Scientist: The target is the molybdopterin synthase sulfur carrier subunit from the Terrabacteria group.

Target sequence: MASIRIPNVLRHHTEGARSVTVSASTVGEALEALFKQHPSLRDSLIPKSGDIFEAVNLFLNDTDIGSADRLDTQVSEGDSITILPAMAGG

Starting antibody Fv: VH: QVQLQQSGAELVKPGASVKLSCTPSGFGSSITNYQWVKQRPEQGLEWIGRISTDSGRIKYDPKFQGKATITADTSSNTAYLQLSSLTSEDTAVYYCASLEFRRSIDPIKMYWGQGTTVTVSS VL: DIEMTQSPSSLGVSVGEKVTMSCKSSQNYVGNEMASFLTAWYQQKPGQSPKLLIYWLSTRESGVPDRFTGTGSGTDFTLTISSVKAEDLAVYYCQQLYGTHYTFGAGTKLELK

The predicted pose of the binder on its target:
């Protein structure tokens, strides 16, 4: 099980939850599991282009996942994924 | 405390290239995102682009495609901005800035370099 | 592509006054929460580097006094200084961070009368 950390400003999409626990093998699978649980979060985070990285930074633990090629990054038990909206130039 | 140290002022001729540098000092080894901002004399700010040294991801404002090249050397933890085919429109102060992401959900901190003046004259 | 129109271009104030300045995006992001949210405000004093004041529409960076408040929705964004101090004399820039352009406004200069 991995956790996905939700910033304060997006918690109205997760009923106030600070994190969502998912079962997934990759970062991409974890995001899809999150969006299945909270479809309005998908609508907020995914632009029409389909590229989440237009508006969002993703971190696996402390490491920046900078592109769609990195969505296949393996996720282990106890890992933490952080969703962080773009800020101040990126 | 983190400080971003930028390279010194440049006086260059039209048509030349210049490469500016930005290096964190103090306890800045955790800095992994760098951006560049242009400011012409007595004018406003223009965002050039950014690089993430963790992912290698680079983003440019379309206006600077072909003019600016952003790179980094992870071994020296230094970011670079190269400007090519210089004209008088490139005369400006160039700032680097970085975001420090924290493990906790504390507010992030943004750091700025002192600026590098580039003067293009014949 | 995106223009950020700041108004006024300059503003004369007295210490202690409440100041409001505006930033308007040329892009209509109706129905996209993230576009409205991804805005920032910067302060630049004469001869100094810019300083981030506010990001994510209304979040103050660490150390920014609570007299600075960011608000807005849709394409309209506002920076308010509840009681101006002499140290607040600067140019203020807004920036929108959505899409392919991270565009700054042209700035609002705050000066003492």
């Amino acid at each position: 099980m991995a956790s996905i950390r939700i910033p304060n400003v997006l918690r109205h999409h997760t009923e106030g939850a600070r994190s969502v626990t998912v079962s997934a093998s990759t970062v991409g699978e974890a995001l899809e599991a999150l969006f299945k649980q909270h479809p309005s979060l998908r609508d907020s985070l995914i632009p029409k282009s389909g590229d989440i990285f237009e508006a969002v930074n993703l971190f696996l633990n402390d490491t920046d996942i900078g592109s769609a090629d990195r969505l296949d990054t393996q996720v282990s038990e106890g890992d933490s994924i952080t969703i962080l909206p773009a800020m101040a130039g990126g | 405390q983190v400080q971003l140290q930028q390279s010194g002022a440049e006086l260059v001729k039209p048509g030349a290239s210049v490469k500016l540098s930005c290096t964190p000092s103090g306890f800045g080894s955790s800095i992994t995102n760098y951006q560049w901002v242009k400011q012409r004399p007595e004018q406003g700010l223009e965002w050039i682009g950014r690089i993430s040294t963790d992912s290698g991801r680079i983003k440019y404002d379309p206006k600077f495609q072909g003019k600016a090249t952003i790179t980094a050397d992870t071994s020296s933890n230094t970011a670079y901005l190269q400007l090519s085919s210089l004209t008088s429109e490139d005369t400006a102060v160039y700032y680097c800035a970085s975001l420090e992401f924290r493990r906790s959900i504390d507010p992030i901190k943004m750091y700025w370099g002192q600026g590098t003046t580039v003067t293009v004259s014949s | 592509d995106i223009e950020m129109t700041q108004s006024p271009s300059s503003l004369g104030v007295s210490v202690g006054e409440k100041v409001t300045m505006s930033c308007k995006s040329s892009q209509n992001y109706v129905g996209n929460e993230m576009a409205s949210f991804l805005t920032a405000w910067y302060q630049q004093k004469p001869g100094q580097s810019p300083k981030l004041l506010i990001y994510w529409l209304s979040t103050r960076e660490s150390g920014v006094p609570d007299r600075f408040t960011g608000t807005g929705s849709g394409t309209d964004f506002t920076l308010t200084i509840s009681s101006v101090k002499a140290e607040d004399l600067a140019v203020y820039y807004c920036q929108q961070l959505y899409g392919t352009h991270y565009t700054f406004g042209a700035g609002t200069k705050l000066e003492l009368k």

Colleague: Every structure and binding outcome here is a prediction, with no measurement behind it.

Scientist: Numbering each chain sequentially, what does heavy Thr32Leu do in the first round?

Colleague: It is predicted to be harmful. Thr32, in CDR-H1, has no steady contact, whereas leucine reaches target Phe59. But heavy Ser52 loses its hydrogen bond to target Asp64, and heavy Phe101 leaves target Met87, which may outweigh the gain.

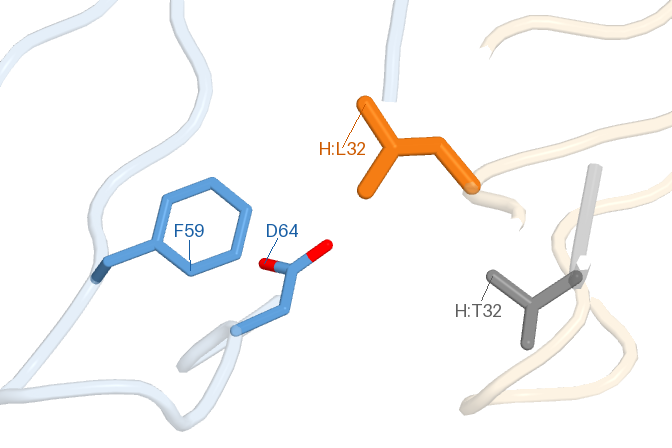
Heavy Thr32Leu near target Phe59 and Asp64, with the old binder laid onto the new pose: old side chain gray, new orange, target blue. In every panel, a dashed line is a polar contact in that particular model; the discussion ignores those that don't recur across predictions.

Scientist: And light Phe37Met?

Colleague: That is predicted to bind far more weakly. The CDR-L1 phenylalanine rests against target Val9 and Pro85, a patch that may suit a flat ring. The variant cannot be placed reliably, so that remains a guess.

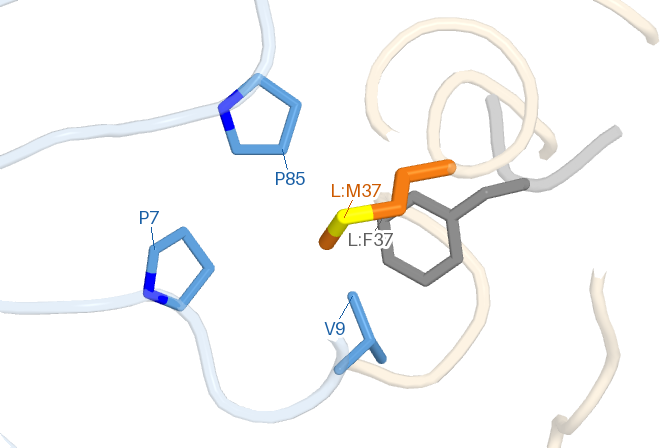
Light Phe37Met beside target Pro7, Val9 and Pro85.

Scientist: What about heavy Arg103Lys + light Glu33Tyr?

Colleague: The pair is predicted to be very harmful. Arg103 forms a salt bridge with target Asp62, and Glu33 hydrogen-bonds to target His12, His13 and Ser44. Lysine keeps the charge, while tyrosine removes a carboxylate. No dependable structure emerges, and neither substitution can be singled out.

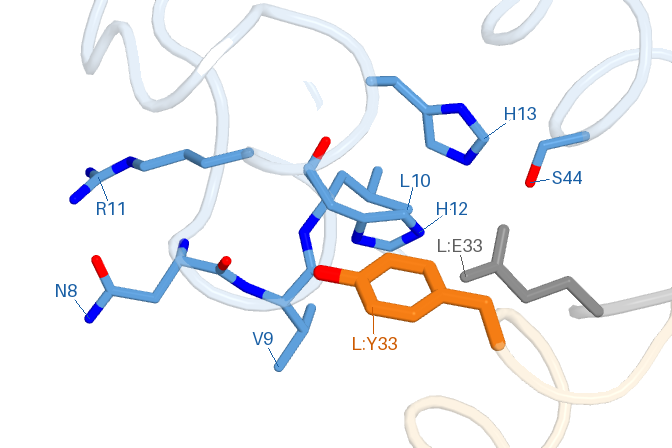
Light Glu33Tyr laid onto the earlier pose, near target His12, His13 and Ser44.

Scientist: Heavy Arg50Phe + heavy Leu99Ile?

Colleague: Predicted to be harmless, though no improvement, so the baseline stays. At the target's C-terminal tail, Phe50 adds Gly89 to arginine's Gly90 contact, and Ile99 adds Ala88 to leucine's Met87. Light Leu52 loses target Ala88, perhaps evening things out.

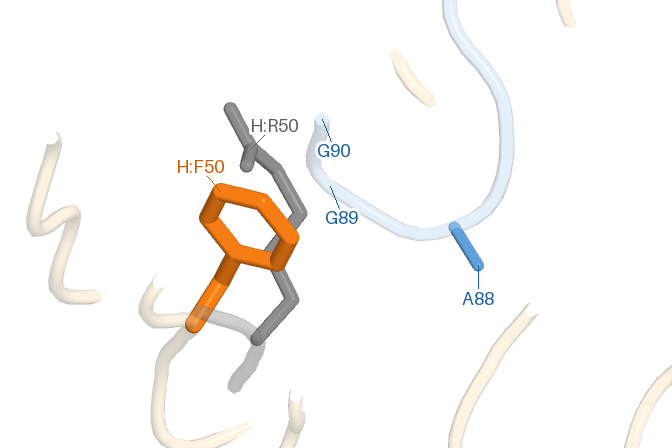
Heavy Arg50Phe beside target Ala88, Gly89 and Gly90.

Scientist: What happens with heavy Phe101Gly?

Colleague: Binding is predicted to weaken. This CDR-H3 ring covers target Leu84 and Met87, and glycine has no side chain to replace it. The antibody shifts, probably for want of that hydrophobic support.

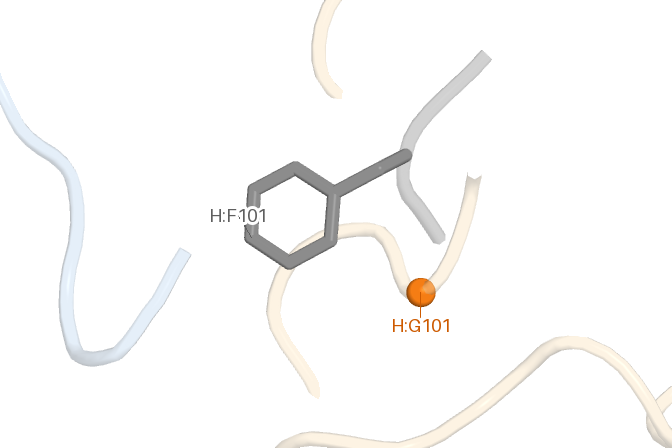
Heavy Phe101Gly, with the old binder laid onto the new pose and no target residue near enough to draw.

Scientist: And light Leu97Thr, in CDR-L3?

Colleague: It is predicted to make little difference and is not kept. Leucine touches target Met87, Ala88 and Gly89, the smaller threonine only Met87. A new hydrogen bond from heavy Gln35 to the backbone of target Gly89 may compensate.

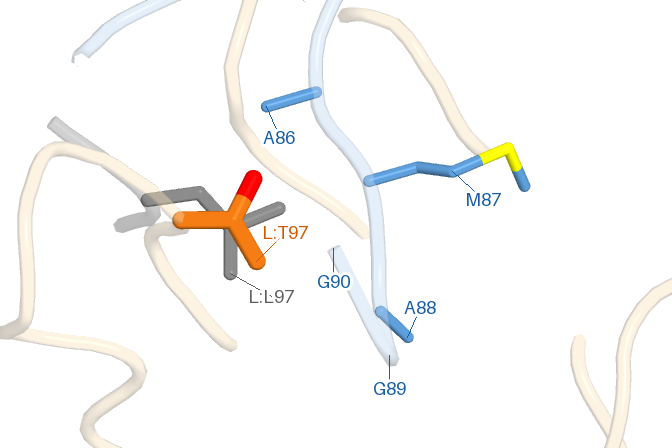
Light Leu97Thr along target Ala86 through Gly90.

Scientist: How does light Tyr102Met fare?

Colleague: The model has it binding more weakly. The CDR-L3 tyrosine lies against target Gly89, while methionine meets Ala88. The antibody moves, and heavy Ser52 and Arg57 lose hydrogen bonds to target Asp64 and Gly66. The ring may help position the tail.

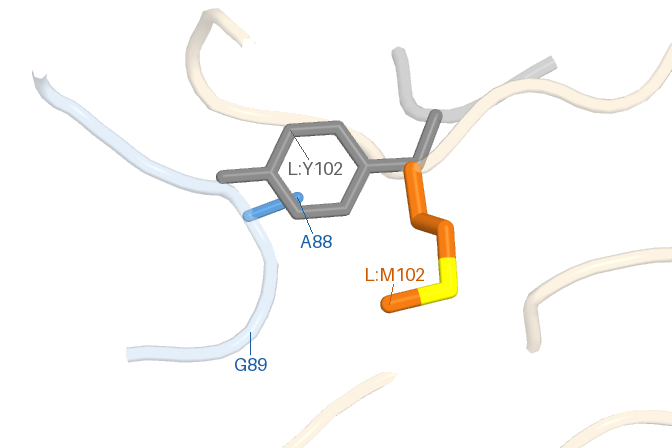
Light Tyr102Met near target Ala88 and Gly89, with the old binder laid onto the new pose.

Scientist: What about light Leu97Tyr?

Colleague: It is predicted to be helpful and becomes the baseline. Tyrosine keeps target Met87 and Ala88 and trades Gly89 for Ala86, while neighboring light Tyr98 gains target Pro47. A broad ring plausibly fits this stretch better than leucine or threonine.

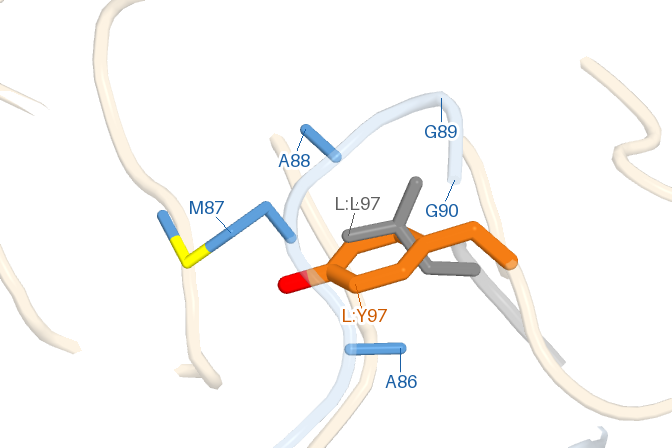
Light Leu97Tyr along target Ala86 through Gly90.

Scientist: On that baseline, light Asn32Tyr?

Colleague: Weaker binding is predicted. The CDR-L1 asparagine only grazes target Ser44. Tyrosine hydrogen-bonds to the backbone of target Leu45 and lies against Leu45, Ile46, Pro47 and Ala55. Light Tyr98 loses target Pro47, but the contacts don't really explain the decline.

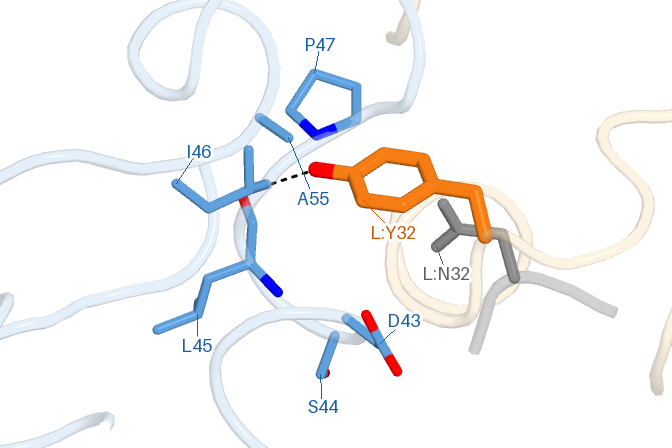
Light Asn32Tyr near target Leu45, Ile46, Pro47 and Ala55.

Scientist: And light Asn32Arg + light Tyr55Gly?

Colleague: Together they are predicted to bind much more weakly. Arginine puts a long, charged group near target Ser44, and glycine removes a framework ring that touches target Met87. Either could matter, and there is no trustworthy model of the complex.

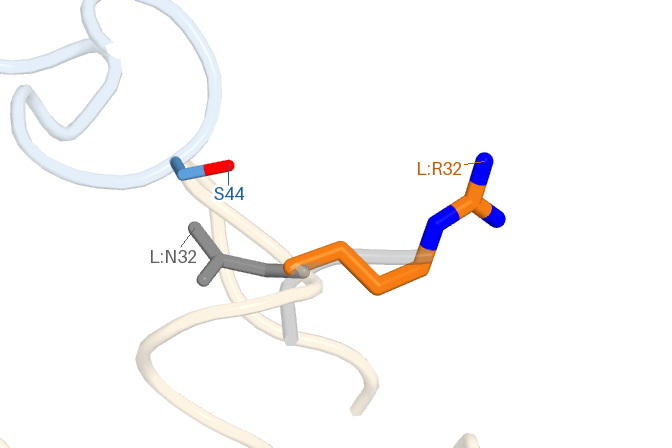
Light Asn32Arg beside target Ser44.

Scientist: Light Gly99Leu?

Colleague: That is predicted to be harmful. The CDR-L3 glycine makes a backbone-to-backbone hydrogen bond with target Glu54. Leucine touches target Pro47 and Glu54 but loses the bond, suggesting that the close approach depends on glycine's small size or flexibility.

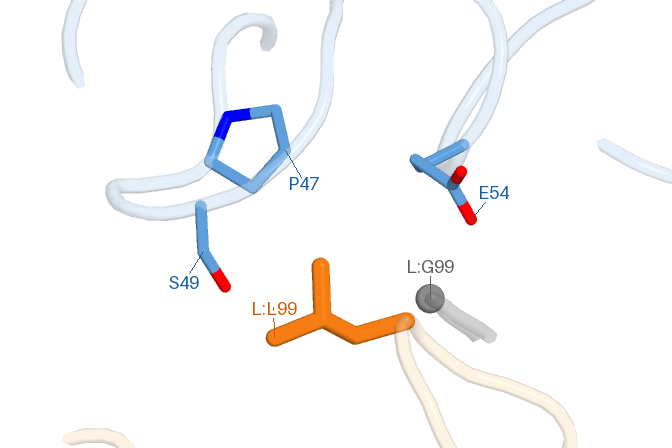
Light Gly99Leu near target Pro47, Ser49 and Glu54.

Scientist: What of heavy Ser52Gln + light Gln95Lys?

Colleague: The combination is predicted to bind more weakly. The original residues just brush target Asp64 and Gly89, respectively. Gln52 now hydrogen-bonds to target Asn57, and Lys95 to the backbone of target Ala88. However, light Tyr97 loses target Met87 and Ala88, so the new bonds may come at the expense of useful packing.

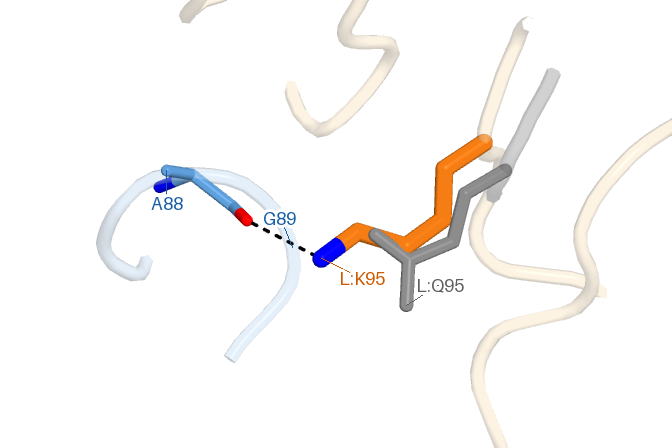
Light Gln95Lys beside target Ala88 and Gly89.

Scientist: And light Tyr97Met?

Colleague: It is predicted to be harmful. Methionine keeps target Met87 and Ala88 but misses Ala86. Leucine and threonine miss it too, which supports the idea that the ring's coverage matters.

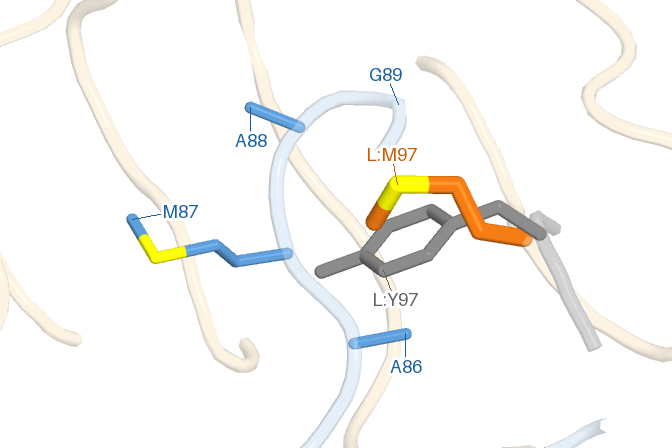
Light Tyr97Met along target Ala86 through Gly89.

Scientist: What does heavy Thr32Leu + heavy Leu99Trp give?

Colleague: This pair is predicted to bind more tightly, and both enter the baseline. Leu32 reaches target Phe59, joined by heavy Ile105. In CDR-H3, Trp99 keeps target Met87 and adds a hydrogen bond to the backbone of Ala88, which leucine's side chain cannot make. Thr32Leu alone is unfavorable on the starting design, so context seems to matter, but no round tests Leu99Trp alone.

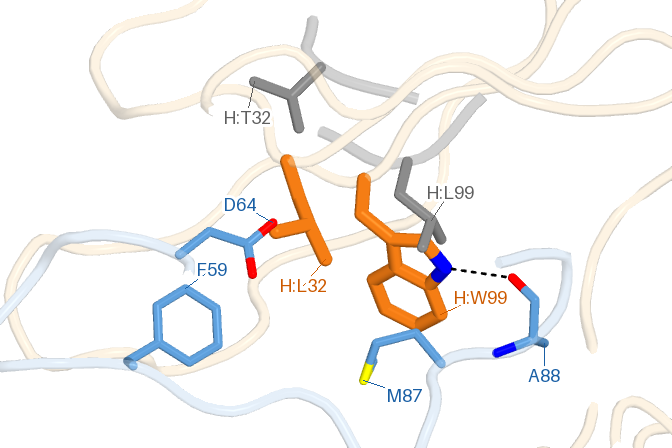
Heavy Thr32Leu + heavy Leu99Trp near target Phe59, Asp64, Met87 and Ala88.

Scientist: From there, heavy Asp54Ser + light Asn32Tyr?

Colleague: Predicted to be very harmful. In CDR-H2, Asp54 hydrogen-bonds to the backbone of target Asp64, and serine still bonds to that residue. Light Tyr32 again spreads over target Leu45 to Pro47. Heavy Arg50, Arg57 and Ile105 lose contacts while others form, so the size of the drop is unexplained.

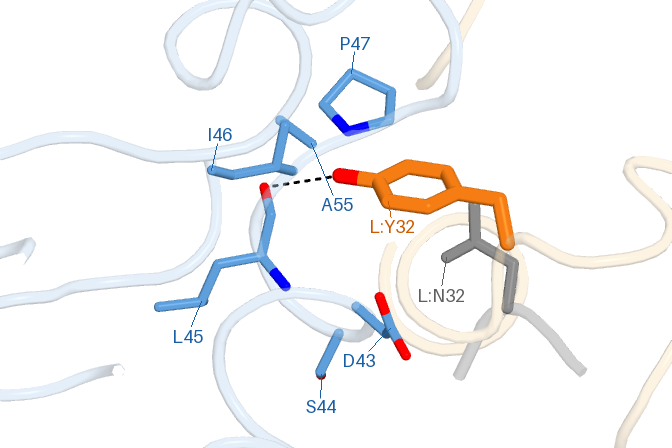
Light Asn32Tyr, from the pair with heavy Asp54Ser, near target Leu45, Ile46 and Pro47.

Scientist: And heavy Trp99Leu + light Asn32Tyr?

Colleague: Much weaker binding is predicted. Leucine retains target Met87 but gives up the Ala88 hydrogen bond, and heavy Asn33 loses its bond to target Gly90. That fits a role for tryptophan in holding the tail, though light Tyr32, back on target Leu45 to Pro47, may share the blame.

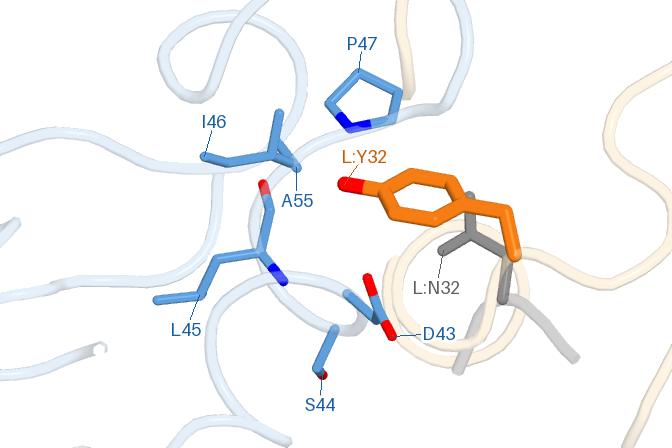
Light Asn32Tyr, from the pair with heavy Trp99Leu, near target Leu45, Pro47 and Ala55.

Scientist: How about heavy Met110Glu?

Colleague: It is predicted to be harmful. The CDR-H3 methionine sits against target Ala88, which glutamate scarcely reaches, and light Tyr97 loses target Ala86 and Met87. A charge probably suits this nonpolar spot poorly.

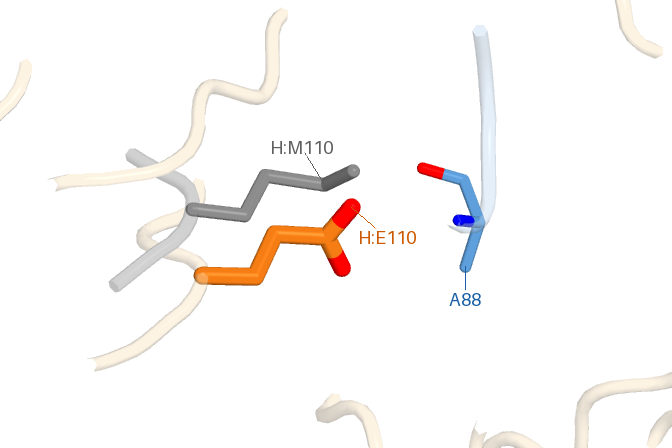
Heavy Met110Glu beside target Ala88.

Scientist: Which design is best overall?

Colleague: The one with heavy Thr32Leu + heavy Leu99Trp + light Leu97Tyr. It is predicted to bind far more tightly than the starting design, with a confidently modelled interface.

Final sequence: VH: QVQLQQSGAELVKPGASVKLSCTPSGFGSSILNYQWVKQRPEQGLEWIGRISTDSGRIKYDPKFQGKATITADTSSNTAYLQLSSLTSEDTAVYYCASWEFRRSIDPIKMYWGQGTTVTVSS VL: DIEMTQSPSSLGVSVGEKVTMSCKSSQNYVGNEMASFLTAWYQQKPGQSPKLLIYWLSTRESGVPDRFTGTGSGTDFTLTISSVKAEDLAVYYCQQYYGTHYTFGAGTKLELK

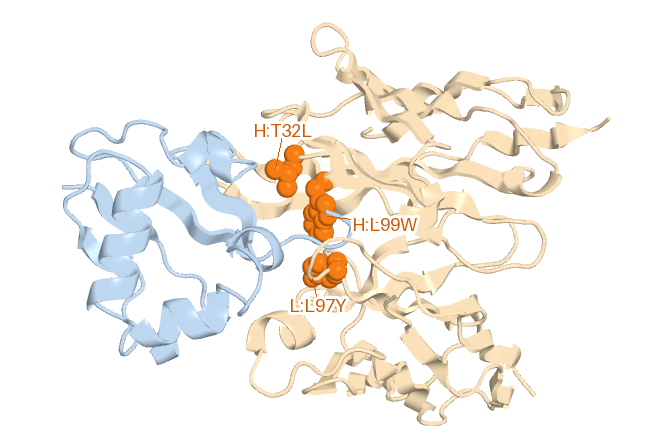
The final complex, with the target pale blue, the binder pale orange and the changed side chains as orange spheres.

Scientist: So what does this target want from a binder?

Colleague: The predictions favor enclosing its tail, Leu84 through Gly90, in large, mostly aromatic side chains: light Tyr97 and Tyr102, heavy Phe101 and nonpolar Met110, and heavy Trp99 with its backbone hydrogen bond. Heavy Leu32 on target Phe59 is favored only alongside Trp99.

Elsewhere, they favor a ring at light 37 against target Val9 and Pro85, and glycine at light 99 beside target Glu54. Light Glu33, bonding to target His12, His13 and Ser44, looks worth keeping, though it is never changed alone.

They disfavor removing those rings, putting charge beside target Ala88, and adding bulk at light 32, even when it brings more contacts.